The target is a DUF2750 domain-containing protein from Photobacterium.

Target sequence (residues written without a prefix): MTKLTADIQANKDLFVTDTQETRIVWGLCNEEGDWLSVESSEFEESEVMPFWSTEADAKVQCEEEWAEFTPTEVPLDVFLEDWMITLSEDEVLVGLNWNSSLEGTETEATNVAKLYL

Starting antibody Fv (heavy chain H: and light chain L:, each numbered sequentially): VH: EVQLLESGGGLVQPGGSLRLSCAASGFSINTLTMSWVRQAPGKGLEWVSSIKRVGDRTYYADSVKGRFTISRDNSKNTLYLQMNSLRAEDTAVYYCARRRLLPTDNSYGLDVWGQGTTVTVSS VL: QAVLTQPASLSASPGASASLTCTLRSGINVGDYHIYWYQQKPGSPPQYLLRYTSVNDKQQGSGVPSRFSGSKDASANAGILLISGLQSEDEADYYCMIVHGGRLVFGGGTKLTVL

Structure prediction before any mutation:
């Protein structure tokens, strides 16, 4: 079972490794079809959409104010080839494998595919 | 039933002000990007302003920046456009529209539009 | 200049096909954008038709007939809306749109006449 830690770089590397194997990315979606995004802690007035490399790590987040959300899979190729365009259009940052303290990578959507080269 | 309804248009002199409202029903605006798009008589569509779902970050067309302010009241499920220092070229039908960031059901792009409210700026 | 350019008008016969172009300016590439299309009839607000990104990544608006389809012409740096089997109710204004730097950018629109 994959566990995220305080080591933000290791969690980012794990995101790439896990998704290359499973070909699945996990986001948080509610019953109305809305995908979770939040205000960036690092950049003022910036929106971040977080994603996880495993269902279990995404599930950890589904409590309290996020209890309405459910881990929801996105195929890796759709994530990289479609969603990164969509998020870049609206200047939405991408969060990768945030730990249970909501600490983790926030990066430009246009830089995410480069991680898989 | 999903609906957007604009109001607050009217006749105003140059330099004047108006506040447009857009009431939403059948969905919540607090999880969506909301936009104002205008259309001058006999002309095409022009994006005016958007407010993002997170942090209420706002975007404006260069032609209105500094004069118009987009805002929303999530408790009233209503989008607003405060228009100050109005000019003749602001004469148009003003539409509000919703945009989902990512695909859901059949929602993508500006999938729901209001009927529009007319603003006429004339001396 | 204009970010998106559309011809001002186009005419075609009932039952024929119409190909409406939306050309991006130099410096940006049609391959990097979702291309959105809207139809507007006189006295009505615009209505969403479809989005085209690639052959395997496209979306038809709710209730939009399959005779409306999108494509891209990379050599012309353009999005294309194809309307096949033209009907009289297809007479309308058609707008393309992209999202560029967080801003919604519309083309100038094409008035389609069905004669």
């Amino acid at each position: 079972m994959t566990k995220l830690t305080a080591d933000i770089q290791a969690n980012k590397d794990l995101f790439v490794t896990d998704t290359q194997e499973t070909r699945i990315v996990w986001g948080l979606c509610n019953e109305e079809g809305d995908w979770l995004s939040v205000e960036s802690s690092e950049f003022e007035e910036s929106e971040v959409m977080p994603f996880w490399s495993t269902e279990a790590d995404a599930k950890v987040q589904c409590e309290e104010e996020w209890a309405e959300f459910t881990p929801t899979e996105v195929p890796l190729d759709v994530f990289l080839e479609d969603w990164m365009i969509t998020l870049s259009e609206d200047e939405v940052l991408v969060g990768l494998n945030w730990n249970s303290s909501l600490e983790g990578t926030e990066t430009e959507a246009t830089n995410v595919a480069k991680l898989y080269l | 039933e999903v609906q957007l309804l604009e109001s607050g248009g009217g006749l105003v002199q140059p330099g004047g002000s108006l506040r447009l409202s857009c009431a939403a029903s059948g969905f919540s605006i607090n999880t969506l990007t909301m936009s104002w798009v205008r259309q001058a008589p006999g002309k095409g569509l022009e994006w005016v302003s958007s407010i993002k779902r997170v942090g209420d970050r706002t975007y404006y067309a260069d032609s209105v920046k500094g004069r118009f302010t987009i805002s929303r009241d999530n408790s009233k499920n209503t989008l607003y456009l405060q228009m100050n220092s109005l000019r003749a070229e602001d004469t148009a039908v003003y539409y509000c529209a919703r945009r989902r960031l990512l695909p859901t059901d059949n929602s993508y792009g500006l999938d729901v539009w209001g009927q529009g409210t007319t603003v006429t700026v004339s001396s | 200049q204009a970010v998106l350019t559309q011809p001002a008008s186009l005419s075609a016969s009932p039952g024929a096909s119409a190909s409406l172009t939306c050309t991006l300016r130099s410096g940006i590439n049609v391959g990097d954008y979702h291309i959105y299309w809207y139809q507007q009839k006189p006295g009505s607000p615009p209505q969403y038709l479809l989005r085209y990104t690639s052959v395997n990544d496209k979306q038809q608006g709710s209730g939009v007939p399959s005779r409306f389809s999108g494509s891209k012409d990379a050599s012309a740096n353009a999005g294309i809306l194809l309307i096949s089997g033209l009907q009289s109710e297809d007479e309308a204004d058609y707008y393309c749109m992209i999202v560029h730097g967080g801003r919604l950018v519309f083309g100038g629109g094409t008035k389609l006449t069905v004669l």

All structures and binding effects here are predictions, so they may be mistaken.

## Design 1: CDR-L3 beside E89

L:V99->I is expected to help. Both side chains rest against the target's E89, and isoleucine's extra carbon may fit more snugly against the glutamate's hydrocarbon stem. The mutation is kept, although two hydrogen bonds disappear: H:Y108 to T86, and the L:H34 backbone to E89.

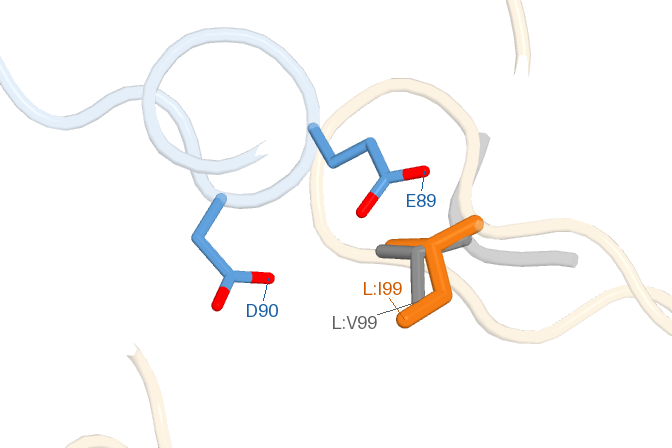
L:V99->I beside E89 and D90, with the old side chain gray, the new one orange and target residues blue. Only one of the repeated predictions is pictured each time, with dashes for its possible hydrogen bonds; the text counts only contacts that most of the models share.

## Design 2: Changes in three loops

Together, H:G55->R, H:P103->G and L:H34->Y are predicted to be very harmful. H:R55 forms a salt bridge with E39, while H:G103 loses proline's faint contact with W35. In CDR-L1, L:Y34 hydrogen-bonds to D82 but gives up histidine's contacts with T86 and E89, and L:R51 picks up D82 and T86. A floppier CDR-H3 or a poorly fitting tyrosine could outweigh the gains.

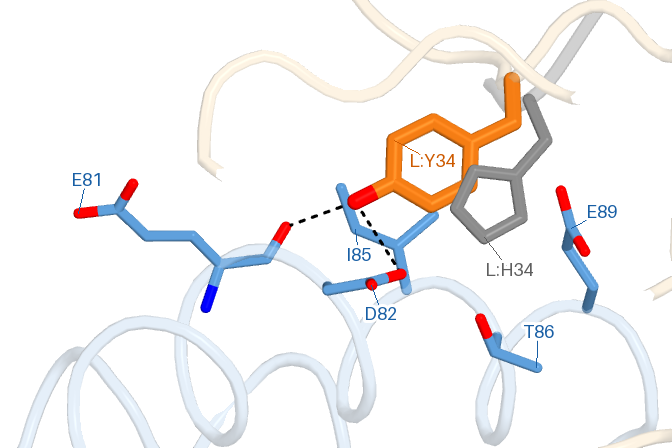
L:H34->Y with target residues D82, I85, T86 and E89.

## Design 3: An acid in CDR-L3

With L:I99->E, the antibody is expected to be a much weaker binder. No reliable pose emerges, so the new contacts are unknown. Isoleucine lay against E89, and a negative charge here would probably repel both E89 and D90.

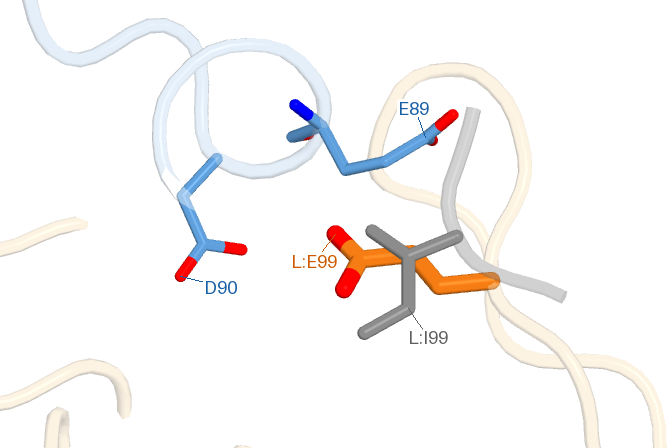
L:I99->E near target residues E89 and D90.

## Design 4: Arginine and proline

The pair H:K52->R and H:Y108->P is predicted to be helpful. In CDR-H2, arginine keeps lysine's salt bridge to E47 and hydrogen bond to the D90 backbone, and now also lies against D90. Its broad charged group may span the two sites better.

In CDR-H3, proline gives up tyrosine's packing against D82 and T86. Elsewhere, H:Y59 gains a bond to the D90 backbone, while H:R53 loses its bonds to W35 and S37. Both mutations are carried forward, though neither can be credited alone.

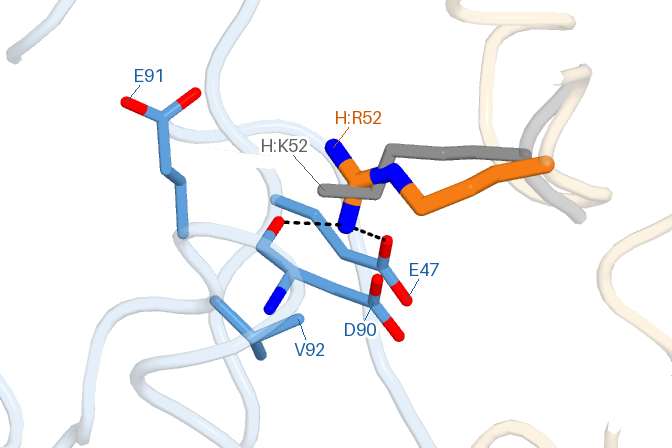
H:K52->R with target residues E47, D90, E91 and V92.

## Design 5: A ring in CDR-H3

H:R99->Y is expected to hurt badly. The arginine formed salt bridges with E89 and D90, and with tyrosine the complex cannot be modelled confidently. A neutral ring presumably leaves this acidic pair without the countercharge it needs.

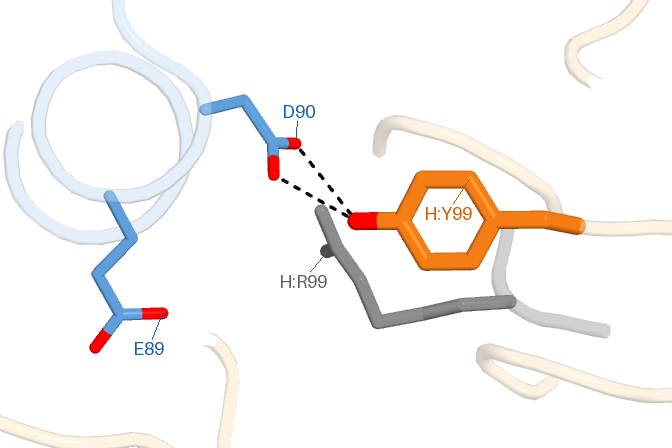
H:R99->Y near target residues E89 and D90.

## Design 6: Along the target helix

Combining H:L102->F, L:T53->H and L:I99->N is expected to give a weaker binder. Phenylalanine adds W35 and W83 to leucine's contacts with M49, T86 and L87. L:H53 settles against I85, and L:N99 hydrogen-bonds to D90, but L:H34 loses its bond to T86. More contacts need not mean a better fit: the ring may crowd the hydrophobic patch, or asparagine may replace isoleucine poorly.

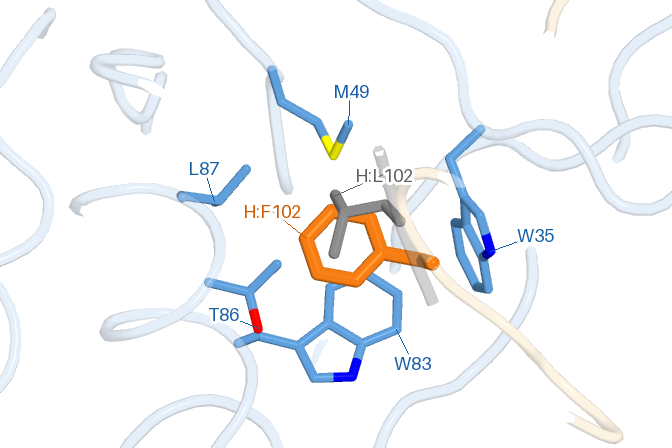
H:L102->F among target residues W35, M49, W83, T86 and L87.

## Design 7: Two tyrosines and an asparagine

H:R99->Y, now joined by L:H34->N and L:D57->Y, is predicted to be harmful. H:Y99 touches D90 but lacks arginine's salt bridges. L:N34 preserves the bond to T86, and L:Y57 replaces an acid near D82 with a ring spread over V78, E81 and D82. The setback is smaller than with H:R99->Y alone, suggesting that the light-chain pair partly compensates.

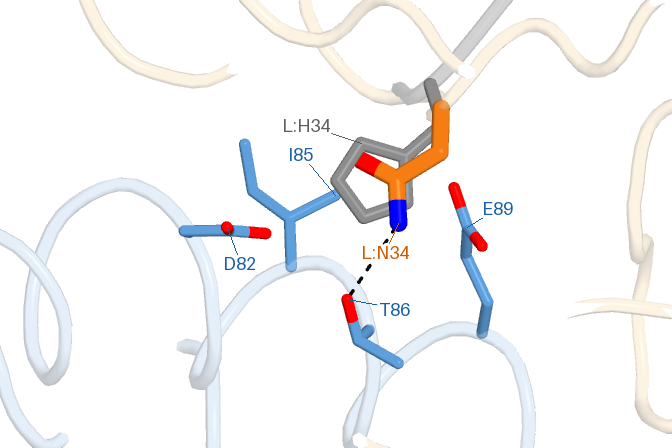
L:H34->N with target residues D82, I85, T86 and E89.

## Design 8: Lysine, glycine and glutamine

A far weaker binder is expected from H:R57->K, H:L101->G and L:I99->Q. The replaced residues contacted E45, D90 and E89, respectively. The new pose is too uncertain to interpret, although removing two hydrophobic side chains beside E89 and D90 is a plausible cause.

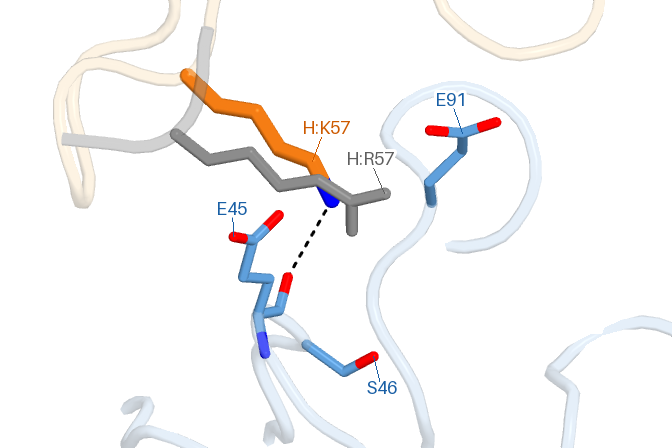
H:R57->K near target residues E45, S46 and E91.

## Design 9: Larger side chains

H:V54->L, H:G55->R and L:G102->R are together expected to hurt. Leucine extends valine's packing from E47 to V38 and E39, while H:R55 pairs with E39 and L:R102 with E91. However, H:R57 and H:Y59 lose hydrogen bonds to the target backbone. Perhaps the new salt bridges do not repay the cost of fitting large residues where glycines were.

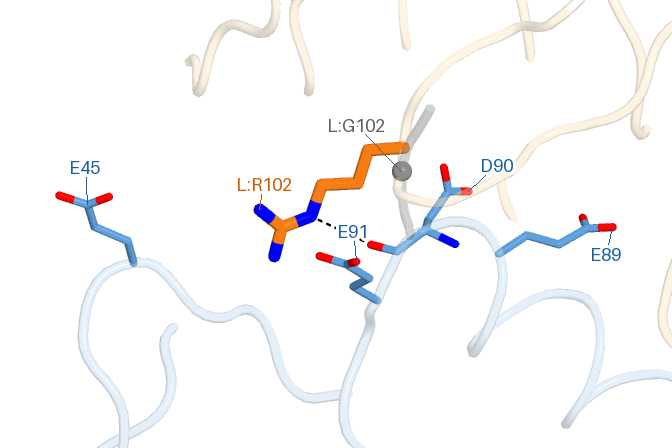
L:G102->R with target residues E45, E89, D90 and E91.

## Design 10: Two starting residues revisited

Reverting with H:R52->K and L:I99->V is predicted to be very harmful. Lysine now pairs with D90 rather than E47, and H:Y59 loses its bond to the D90 backbone. Valine still touches E89. The result agrees with designs 1 and 4, though these modest contact changes do not fully explain its size.

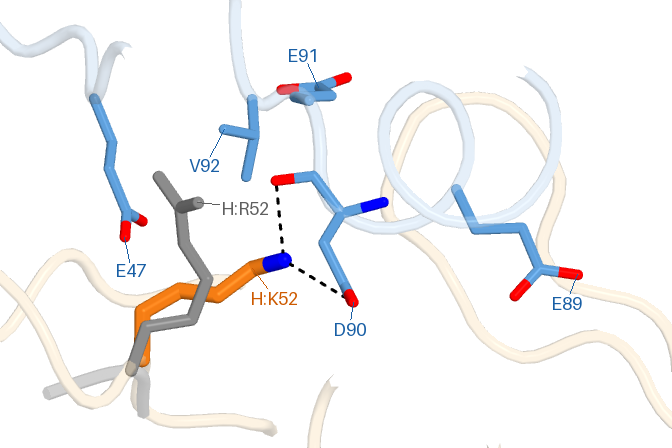
H:R52->K with target residues E47, E89, D90 and E91.

## Design 11: A smaller residue in CDR-L1

L:Y36->T is predicted to be harmless, but no improvement. Tyrosine's hydrogen bond to E89 disappears, possibly offset by new salt bridges from H:R52 to D90 and H:R100 to D34. Design 4 remains the best design so far.

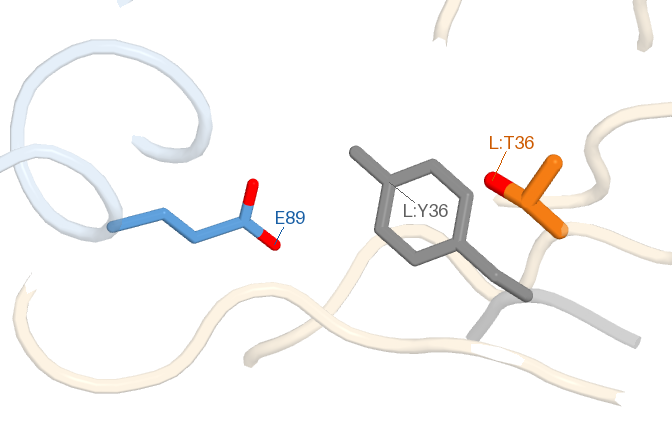
L:Y36->T near target residue E89.

## Design 12: CDR-L2 beside D82

L:D57->I is expected to make a stronger binder. Aspartate held a negative charge close to D82. Isoleucine keeps the packing without the charge, which probably relieves repulsion, and L:H34 gains a bond to the D82 backbone. This becomes the best design so far.

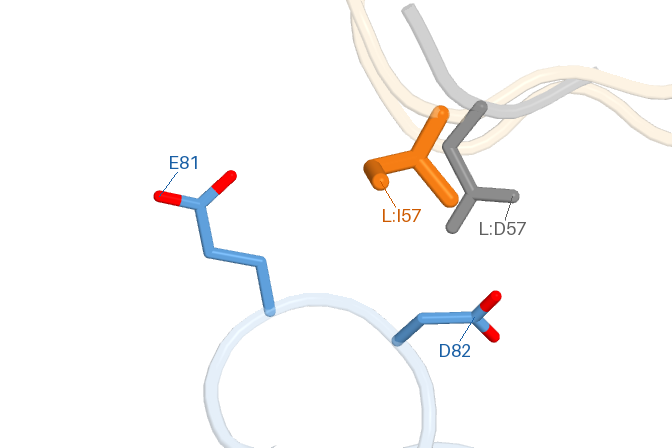
L:D57->I beside target residues E81 and D82.

## Design 13: Lysine, leucine and tyrosine

The combination of H:R99->K, L:I57->L and L:I99->Y is expected to hurt severely. Lysine pairs with E89 as well as D90, and leucine reaches E81 as well as D82. Tyrosine stays against E89, but the backbone-to-backbone bond between L:G102 and E89 is lost. The bulky ring may displace CDR-L3, though the other mutations could share the blame.

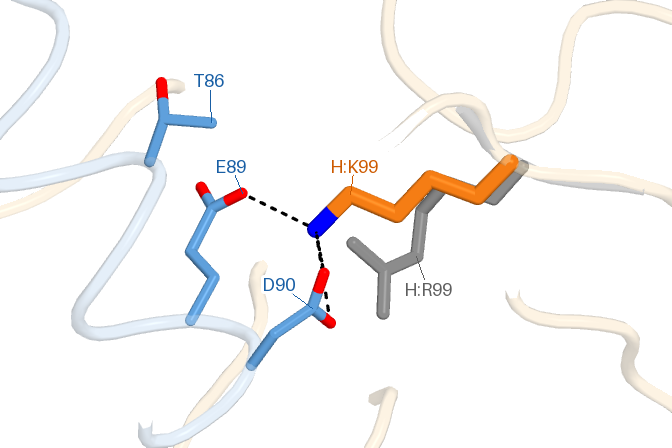
H:R99->K with target residues T86, E89 and D90.

## Design 14: Two glancing contacts

H:G55->L with H:R100->K is expected to make little difference. Leucine turns a slight touch on E39 into packing against E39, E45 and S46. Lysine bonds to the E32 backbone, whereas arginine only grazed D34. H:T31 loses its bond to D34, perhaps cancelling these gains, and neither mutation is kept.

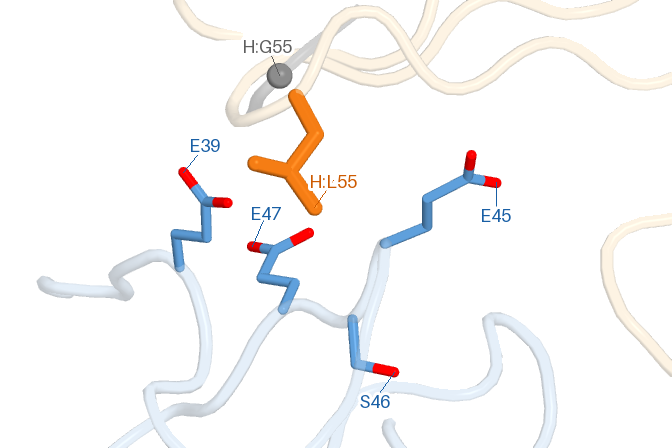
H:G55->L with target residues E39, E45, S46 and E47.

## Design 15: Across CDR-H2 and CDR-H3

H:R53->A, H:R57->Y and H:P108->Y are jointly predicted to be helpful. Alanine gives up a bond to S37, and H:Y108, like the proline, makes no lasting target contact. H:Y57 trades arginine's E91 salt bridge and E45 backbone bond for hydrogen bonds to E39 and the S46 backbone, while lying across E39, E45, S46 and E47. H:V54 also gains packing against V38 and E39. A ring with a polar tip may suit this surface, but its effect is not isolated. All three mutations are kept.

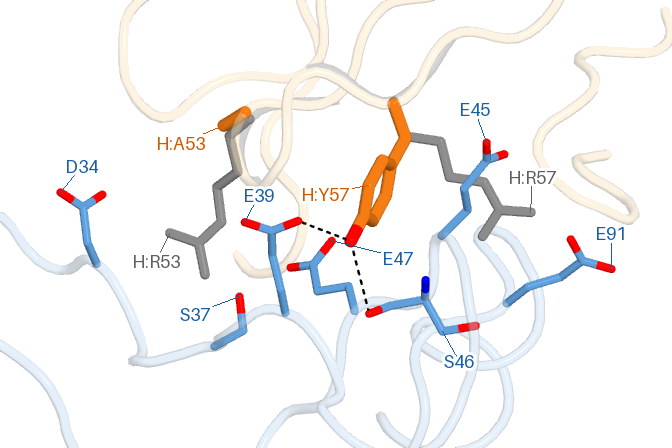
H:R57->Y and H:R53->A with target residues S37, E39, E45, S46, E47 and E91.

## The final design

Design 15 is the best overall and is expected to be a much stronger binder than the start. It carries H:K52->R, H:R53->A, H:R57->Y, L:D57->I and L:V99->I, with H:Y108 restored.

Final sequence: VH: EVQLLESGGGLVQPGGSLRLSCAASGFSINTLTMSWVRQAPGKGLEWVSSIRAVGDYTYYADSVKGRFTISRDNSKNTLYLQMNSLRAEDTAVYYCARRRLLPTDNSYGLDVWGQGTTVTVSS VL: QAVLTQPASLSASPGASASLTCTLRSGINVGDYHIYWYQQKPGSPPQYLLRYTSVNIKQQGSGVPSRFSGSKDASANAGILLISGLQSEDEADYYCMIIHGGRLVFGGGTKLTVL

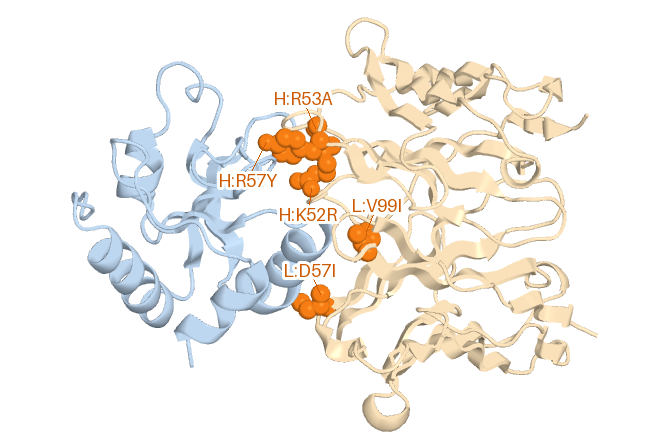
The final complex, with the target pale blue, the binder pale orange and side chains that differ from the start as orange spheres.

## What this target wants

The predictions favor positive charge at particular places on this acidic surface. The clearest case is H:R99 beside E89 and D90, followed by H:R52 between E47 and the D90 backbone. Designs adding arginine at H:G55 or L:G102 fare worse despite new salt bridges, although they carry other mutations too.

Hydrophobic packing is favored even against acids, with L:I99 on E89 and L:I57 on D82. The best design also retains H:L101 against L87 and D90, and H:L102 against W35, M49 and W83. L:H34 and the CDR-L3 backbone supply hydrogen bonds along the helix, while H:V54 and H:Y57 cover the region around E39 and E47. L:Y36 appears replaceable.

The predictions argue against placing acids opposite D82 or E89, and against removing the charge of H:R99. Less directly, they disfavor polar or aromatic replacements for L:I99 and new glycines in CDR-H3.